Target, a PHD-type domain-containing protein from Dreissena polymorpha: MPPKKSNRNNCEDCKKEVGSDDKALVCCVCEKWHHINCQHVPMDDYKFLTKSDDSIQWYCKSCRGASQKLLKMLTLVSKRQDQLEEEVKKYTVD

Starting design, a 66-residue minibinder: HKTKEEILNEVAAIRLKELEKTMSEIERRMFLKVKELLKDYEPIEMLKRLIKIFKPIAEGGYFIKN

Predicted starting complex, target first:
Amino acid sequence: MPPKKSNRNNCEDCKKEVGSDDKALVCCVCEKWHHINCQHVPMDDYKFLTKSDDSIQWYCKSCRGASQKLLKMLTLVSKRQDQLEEEVKKYTVD
Amino acid sequence: HKTKEEILNEVAAIRLKELEKTMSEIERRMFLKVKELLKDYEPIEMLKRLIKIFKPIAEGGYFIKN
């Protein structure tokens, strides 16, 4: 049987191969390739994301949804911490 | 004796651990990946920076690692 090609060379959205001339990004969470047209990434964003070596972490639409839930949960914790900090400031205990 | 800052950081650490228990698998992978970038920060500062990082990810889909 011939060896299977690695799925990391295919776009997760359209299932077509990501060719060397294709404009695509790798999601840093799911680690899959995504064509910029499939993810609706503007050309200017693509150029920005590819100028840096490994300093930019891009997230696909699916993983972005998880970040929205995380942001909500973290913001709630932050509000509780602000309330606690305010209560602690009322006391000058050493 | 613990300072006010030590108490606030201990509570923040506890609250972040409790939050982690409620995360889905994808949320946890994402959270831990970003948290590793912030491992040298105290919990309160880590919390502030987590929000600063996740906001552009939630809105724009990318984050610049320094």

The site runs along a helical stretch of the target, from S62 to T92, and includes the strand I56–W58, its flanking residues S55 and Y59, the nearby F48 and L49, and a loop carrying C28 and V29. Three binder helices lie against the helical stretch, while a short binder strand pairs with the target's. All structures and changes in binding are predictions, not measurements.

Each variant is compared with the reference, the best design up to that point. Substituted positions always belong to the binder, and the residues they contact belong to the target.

## Variant 1

The substitutions are L47→F and A58→K, both in the third helix. L47 rests against target L74, V77 and S78, while A58 contacts S67 and Q68 and hydrogen-bonds to them through its backbone. The variant ranks far lower. F47 keeps the leucine's partners, but K58 makes no stable contact. Lysine is probably too long for this close approach, although the phenylalanine may share the blame.

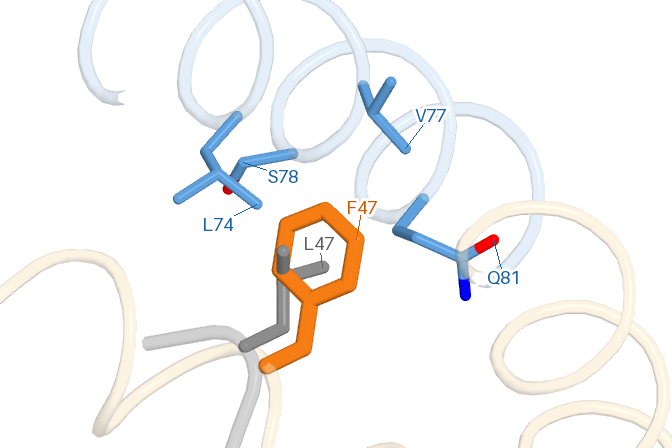
L47→F beside target L74, V77, S78 and Q81, with the old side chain gray, the new one orange and target residues blue. Dashes in these pictures mark polar contacts in a single prediction; the text goes by what most predictions agree on, which may be fewer bonds.

## Variant 2

F54→I changes a residue lying against target S67, L70 and L74, and G61→E replaces a loop glycine whose backbone bonds to that of Y59. The ranking is essentially unchanged. I54 exchanges L74 for L71, and E61 only grazes Y59. An aliphatic side chain appears adequate at 54, and the backbone bond is lost without a net penalty.

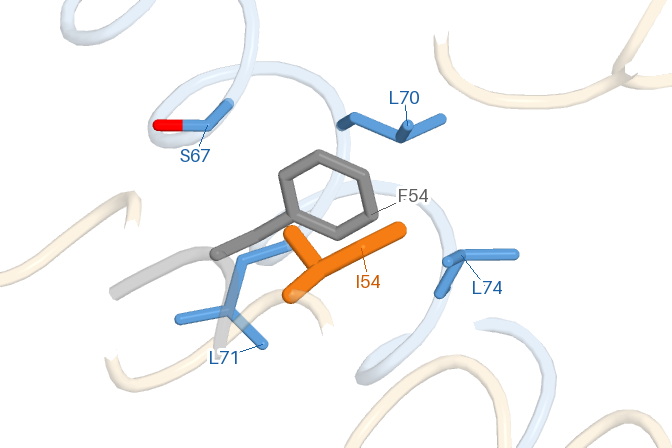
F54→I with target S67, L70, L71 and L74.

## Variant 3

This variant combines F31→L, at a contact with target L70, and K65→E, where the backbone pairs with S55. The pair is computed to be neutral. L31 hardly reaches L70, whereas E65 keeps the backbone bond and also leans on S55. A main-chain interaction needs no particular charge, which may explain the tolerance at 65.

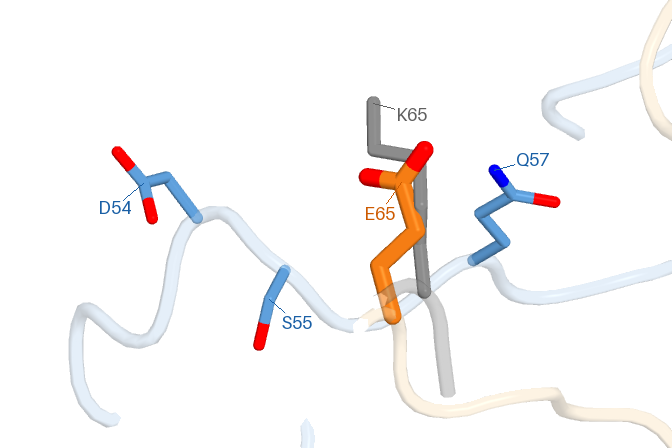
K65→E near target D54, S55 and Q57.

## Variant 4

A12→Y alters a first-helix contact with target Q81, and F54→A replaces the ring that meets S67, L70 and L74. Together they are expected to reduce affinity sharply. Y12 adds V77, while A54 touches L71 and bonds to S67 through its backbone but loses L70 and L74. Since isoleucine was tolerated, alanine may leave too much hydrophobic surface uncovered. Crowding by the tyrosine is also possible.

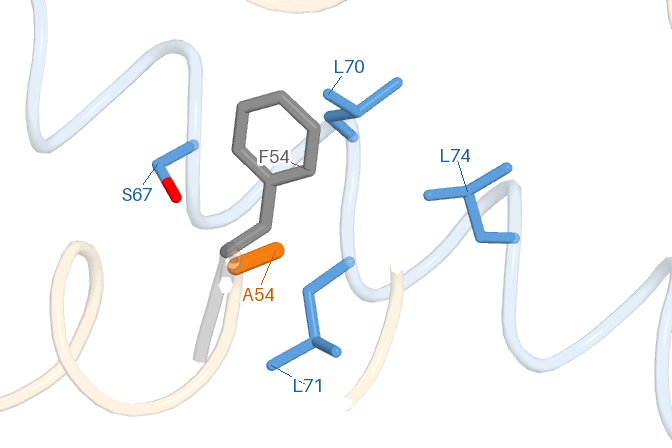
F54→A with target S67, L70, L71 and L74.

## Variant 5

Here the substitutions are K4→L, A12→V and E25→P. K4 contacts target V88, A12 contacts Q81, and E25 has no regular partner. The variant ranks level with the reference. L4 and V12 retain the same neighbors and P25 stays out of the interface, so little appears to be gained. Binder R15 loses its hydrogen bonds to R80 and Q81 at no evident cost.

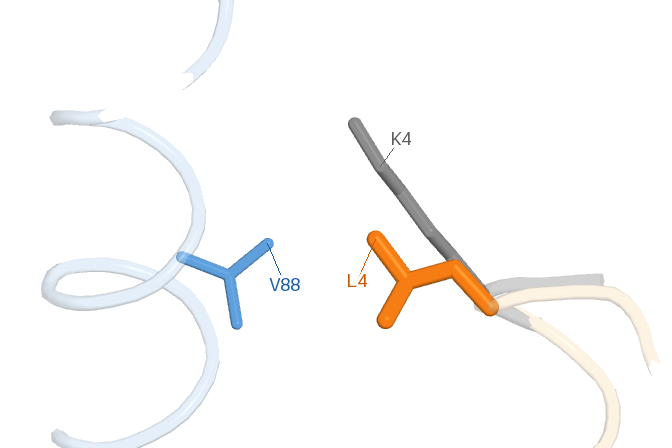
K4→L beside target V88, with the old binder superposed on the new pose.

## Variant 6

K4→L, at the V88 contact, is now paired with I64→V, in a strand residue that touches target F48 and I56. No appreciable change in affinity is expected. L4 still meets V88, and the shorter V64 keeps only I56. The reach from 64 to F48 therefore seems dispensable.

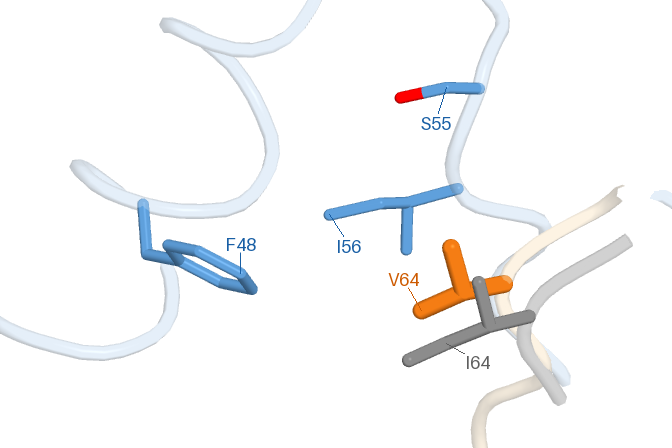
I64→V near target F48, S55 and I56.

## Variant 7

L8→F and R15→E both fall in the first helix. L8 lies against target L84 and E85, with a backbone bond to Q81. R15 contacts V77 and hydrogen-bonds to Q81 and the backbone of R80, whose positive charge lies close to its own. The variant ranks about the same. F8 extends to V88, and E15 forms a salt bridge with R80. These apparent gains may be offset by the loss of the arginine's hydrogen bonds and of the contact between binder A12 and Q81.

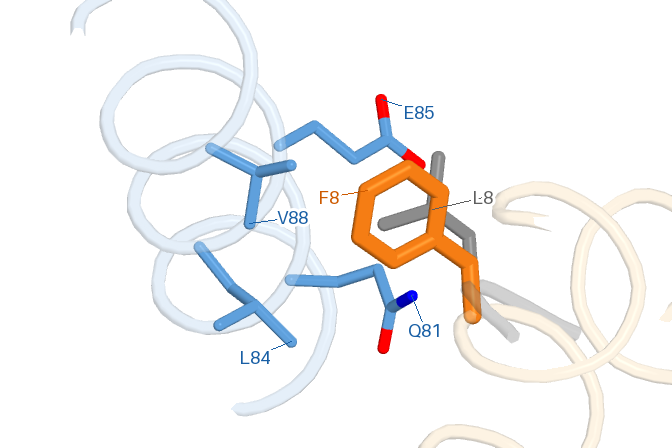
L8→F with target Q81, L84, E85 and V88.

## Variant 8

The substitutions are I26→E, I57→Q and F63→H. I26 touches target A66, I57 sits against Y59 and S67, and F63 pairs with the backbone of Q57. The combination is computed to be unfavorable. E26 hydrogen-bonds to S62 instead, binder Q57 retains only Y59, and H63 disengages. Lost hydrophobic contact and disrupted strand pairing are both plausible causes.

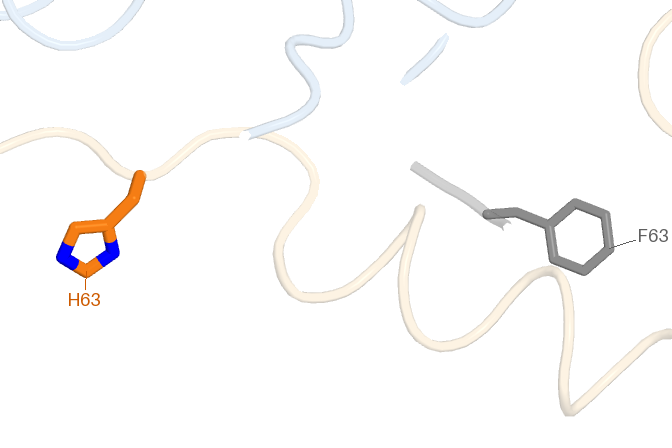
F63→H, with the old binder superposed on the new pose and no target residue near enough to be drawn.

## Variant 9

A12→V and I26→L change the contacts with target Q81 and A66, respectively, and L37→Q changes a residue with no lasting partner. This variant ranks higher and becomes the reference. L26 spreads across S62, C63 and A66, V12 stays on Q81, and Q37 remains unengaged. Binder K4 gains a hydrogen bond to T92, while R15 loses those to R80 and Q81. The leucine's broader contact may help, but no substitution is tested alone.

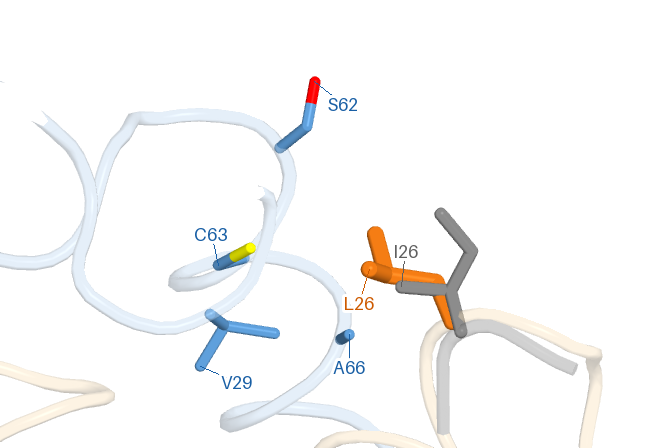
I26→L with target V29, S62, C63 and A66.

## Variant 10

L8→F, at the contact with target Q81, L84 and E85, is combined with G60→N, at a residue that only brushes R64. The pair is expected to enhance affinity, and both substitutions are carried forward. F8 again reaches V88. N60 remains marginal, but the backbones of binder A58 and E59 now bond to R64. Because F8 brought no net gain in variant 7, the benefit may depend on these new bonds or on the changed background.

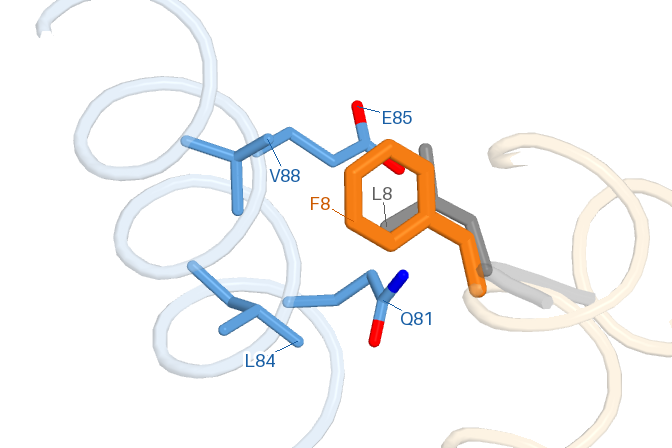
L8→F with target Q81, L84, E85 and V88.

## Variant 11

M30→V replaces a second-helix residue touching target V29, Y59 and C63, and F54→L replaces the ring against S67, L70 and L74. The result ranks better and is the new reference. V30 gives up Y59 but gains S67 and L70, L54 trades L74 for L71, and binder Q37 hydrogen-bonds to target Q57. The smaller hydrophobic side chains may fit together better around L70. I54 had the same partners without a gain, so the contacts at 54 alone do not explain the result.

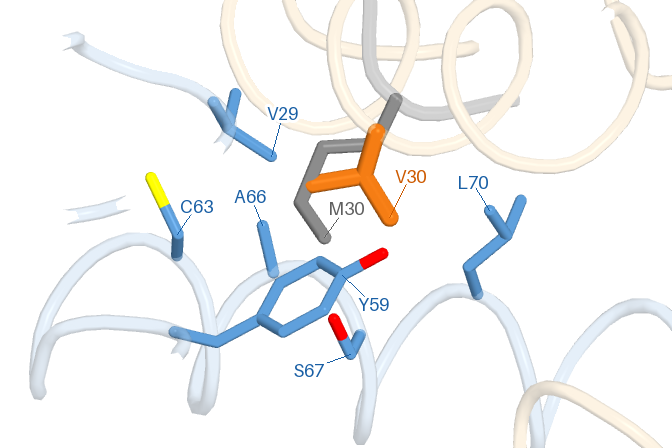
M30→V among target V29, Y59, C63, A66, S67 and L70.

## Variant 12

R15→S removes the arginine beside target V77 and R80, and R29→K replaces one that bonds to the backbone of V29. The ranking holds steady. S15 keeps only V77, and K29 makes just glancing contact with V29. Either neither arginine contributes much, or relief of the repulsion with R80 balances the losses.

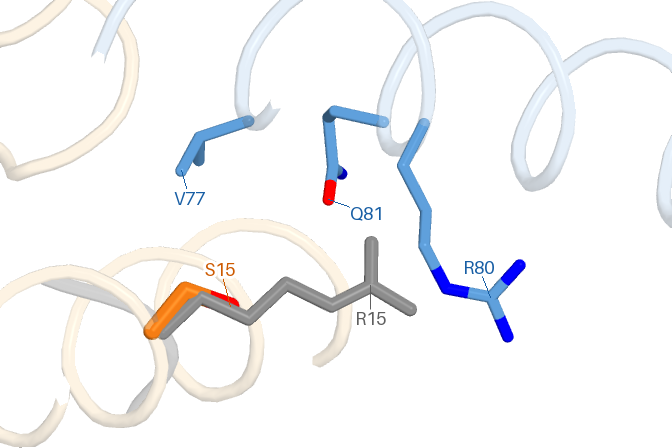
R15→S near target V77, R80 and Q81.

## Variant 13

I57→L alters the contact with target Y59 and S67, and N60→R alters a position at the fringe of R64. The variant ranks worse. L57 keeps Y59 but loses S67, and binder I51 loses L71. Isoleucine's branching close to the backbone may suit this spot better than leucine's shape. R60 hardly touches R64, though their like charges could also contribute.

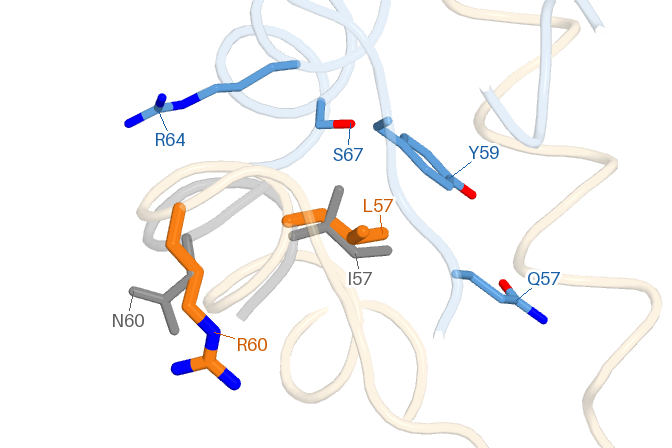
I57→L and N60→R with target Q57, Y59, R64 and S67.

## Variant 14

The substitutions G61→K and Y62→F lie at the entry to the binder's strand. G61 pairs with the backbone of target Y59, and Y62 nestles against F48, L49 and I56. They are expected to reduce affinity. K61 loses the pairing, F62 moves to W58, and the bonds from binder A58 and E59 to R64 disappear. Variant 2 tolerated losing the Y59 bond, so the wider rearrangement is the likelier cause, whichever substitution drives it.

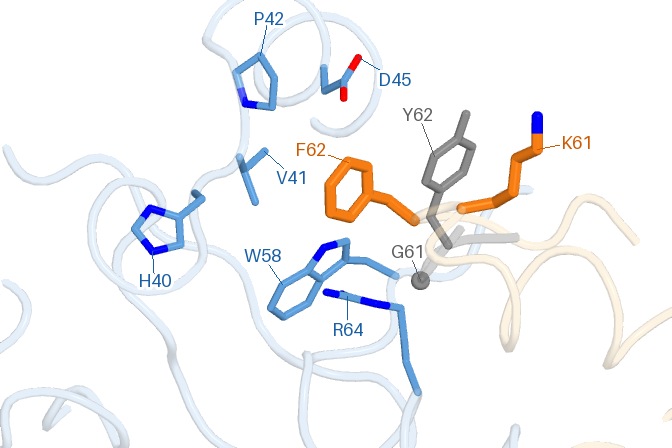
G61→K and Y62→F near target H40, V41, P42, D45, W58 and R64, with the old binder superposed on the new pose.

## Variant 15

This variant carries L19→A, I57→L and E59→L. L19 contacts target M73 and L74, I57 contacts Y59 and S67, and the backbone of E59 bonds to R64. It ranks lower than the reference. A19 loses L74, while L59 preserves the backbone bond. As in variant 13, L57 loses S67 and binder I51 loses L71, which casts suspicion on the shared I57→L without isolating it.

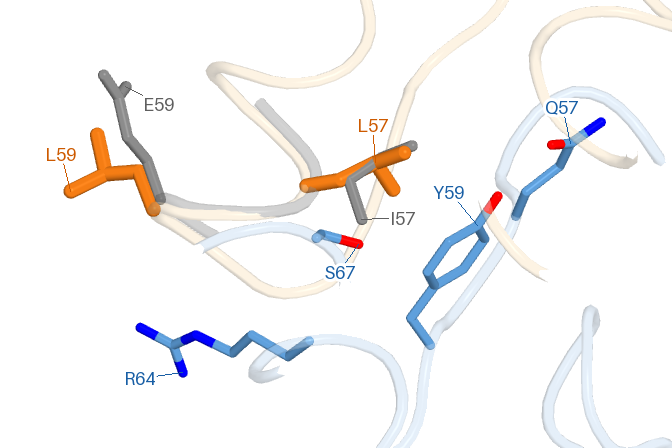
I57→L and E59→L with target Q57, Y59, R64 and S67.

## Variant 16

L19→T, F31→M and F63→D change residues that touch, respectively, target M73 and L74, L70, and the backbone of Q57. The set is computed to be neither favorable nor unfavorable. T19 loses L74, but M31 picks it up, possibly compensating. D63 preserves the strand pairing, adds a hydrogen bond to Q57 and contacts Y59, suggesting that this position needs no aromatic ring.

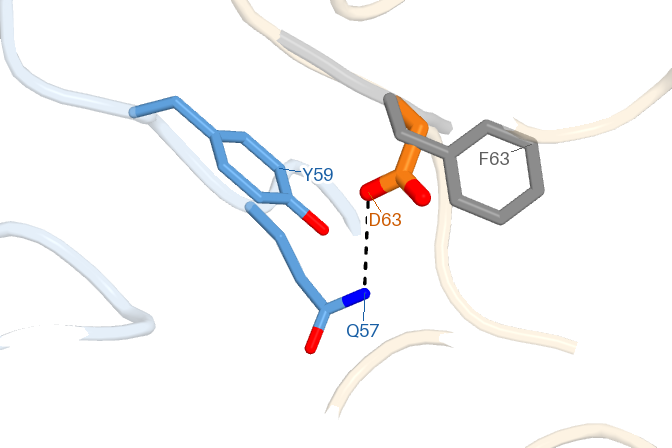
F63→D with target Q57 and Y59.

## Variant 17

L26→P, E27→L and R29→N cluster in the second helix. L26 covers target S62, C63 and A66, E27 meets A66 and K69, and R29 bonds to the backbone of V29. The variant ranks on a par with the reference. P26 and N29 largely withdraw from the target, while L27 extends to M73. That hydrophobic contact may offset the losses, or these positions may simply be permissive.

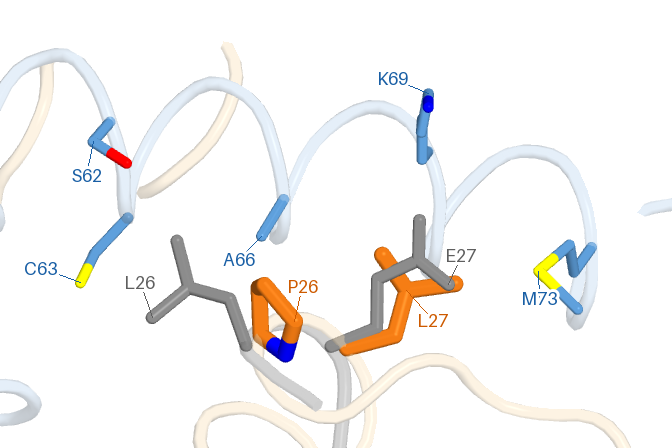
L26→P and E27→L near target S62, C63, A66, K69 and M73.

## Final design

The best design is variant 11, which carries L8→F, A12→V, I26→L, M30→V, L37→Q, F54→L and G60→N. It ranks far higher than the starting design, and its interface is predicted with confidence.

Final sequence: HKTKEEIFNEVVAIRLKELEKTMSELERRVFLKVKEQLKDYEPIEMLKRLIKILKPIAENGYFIKN

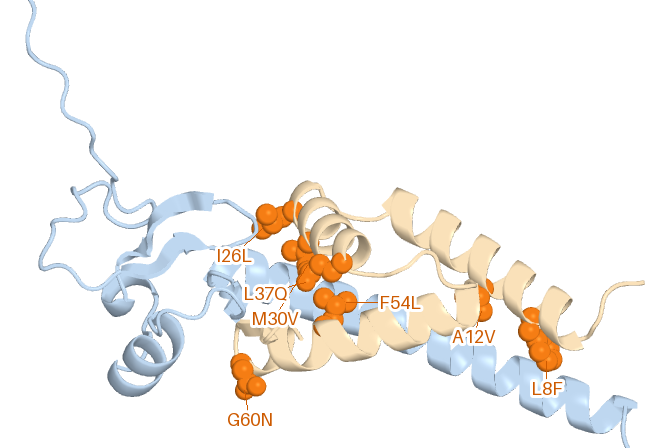
The final complex, with the target pale blue, the binder pale orange and side chains that differ from the start shown as orange spheres.

## What the predictions favor

The predictions favor hydrophobic coverage of the target's helical face, centered on L70, L71 and L74. Binder V30, F31, L47, I51 and L54 supply much of it, with L26 near A66 and F8 against L84 and V88 on either side. Medium aliphatic side chains suit 30 and 54, and small ones suit 12 and 58. The largest predicted losses come from pairing F47 with K58, and Y12 with A54.

Isoleucine is favored at 57, where every replacement loses target S67 and occurs in a lower-ranking variant. Beyond it, the predictions favor keeping the backbone bonds from 58 and 59 to R64, Y62 against F48, L49 and I56, and the pairing of 63 and 65 with target Q57 and S55. Acidic side chains are tolerated at 63 and 65 with that pairing intact, whereas R60 and K61, both near target R64, appear only in unfavorable combinations. Positions 4, 15 and 29 are comparatively permissive, and a salt bridge to R80 brings no evident gain. Because substitutions were made in groups, these preferences for individual positions remain inferences.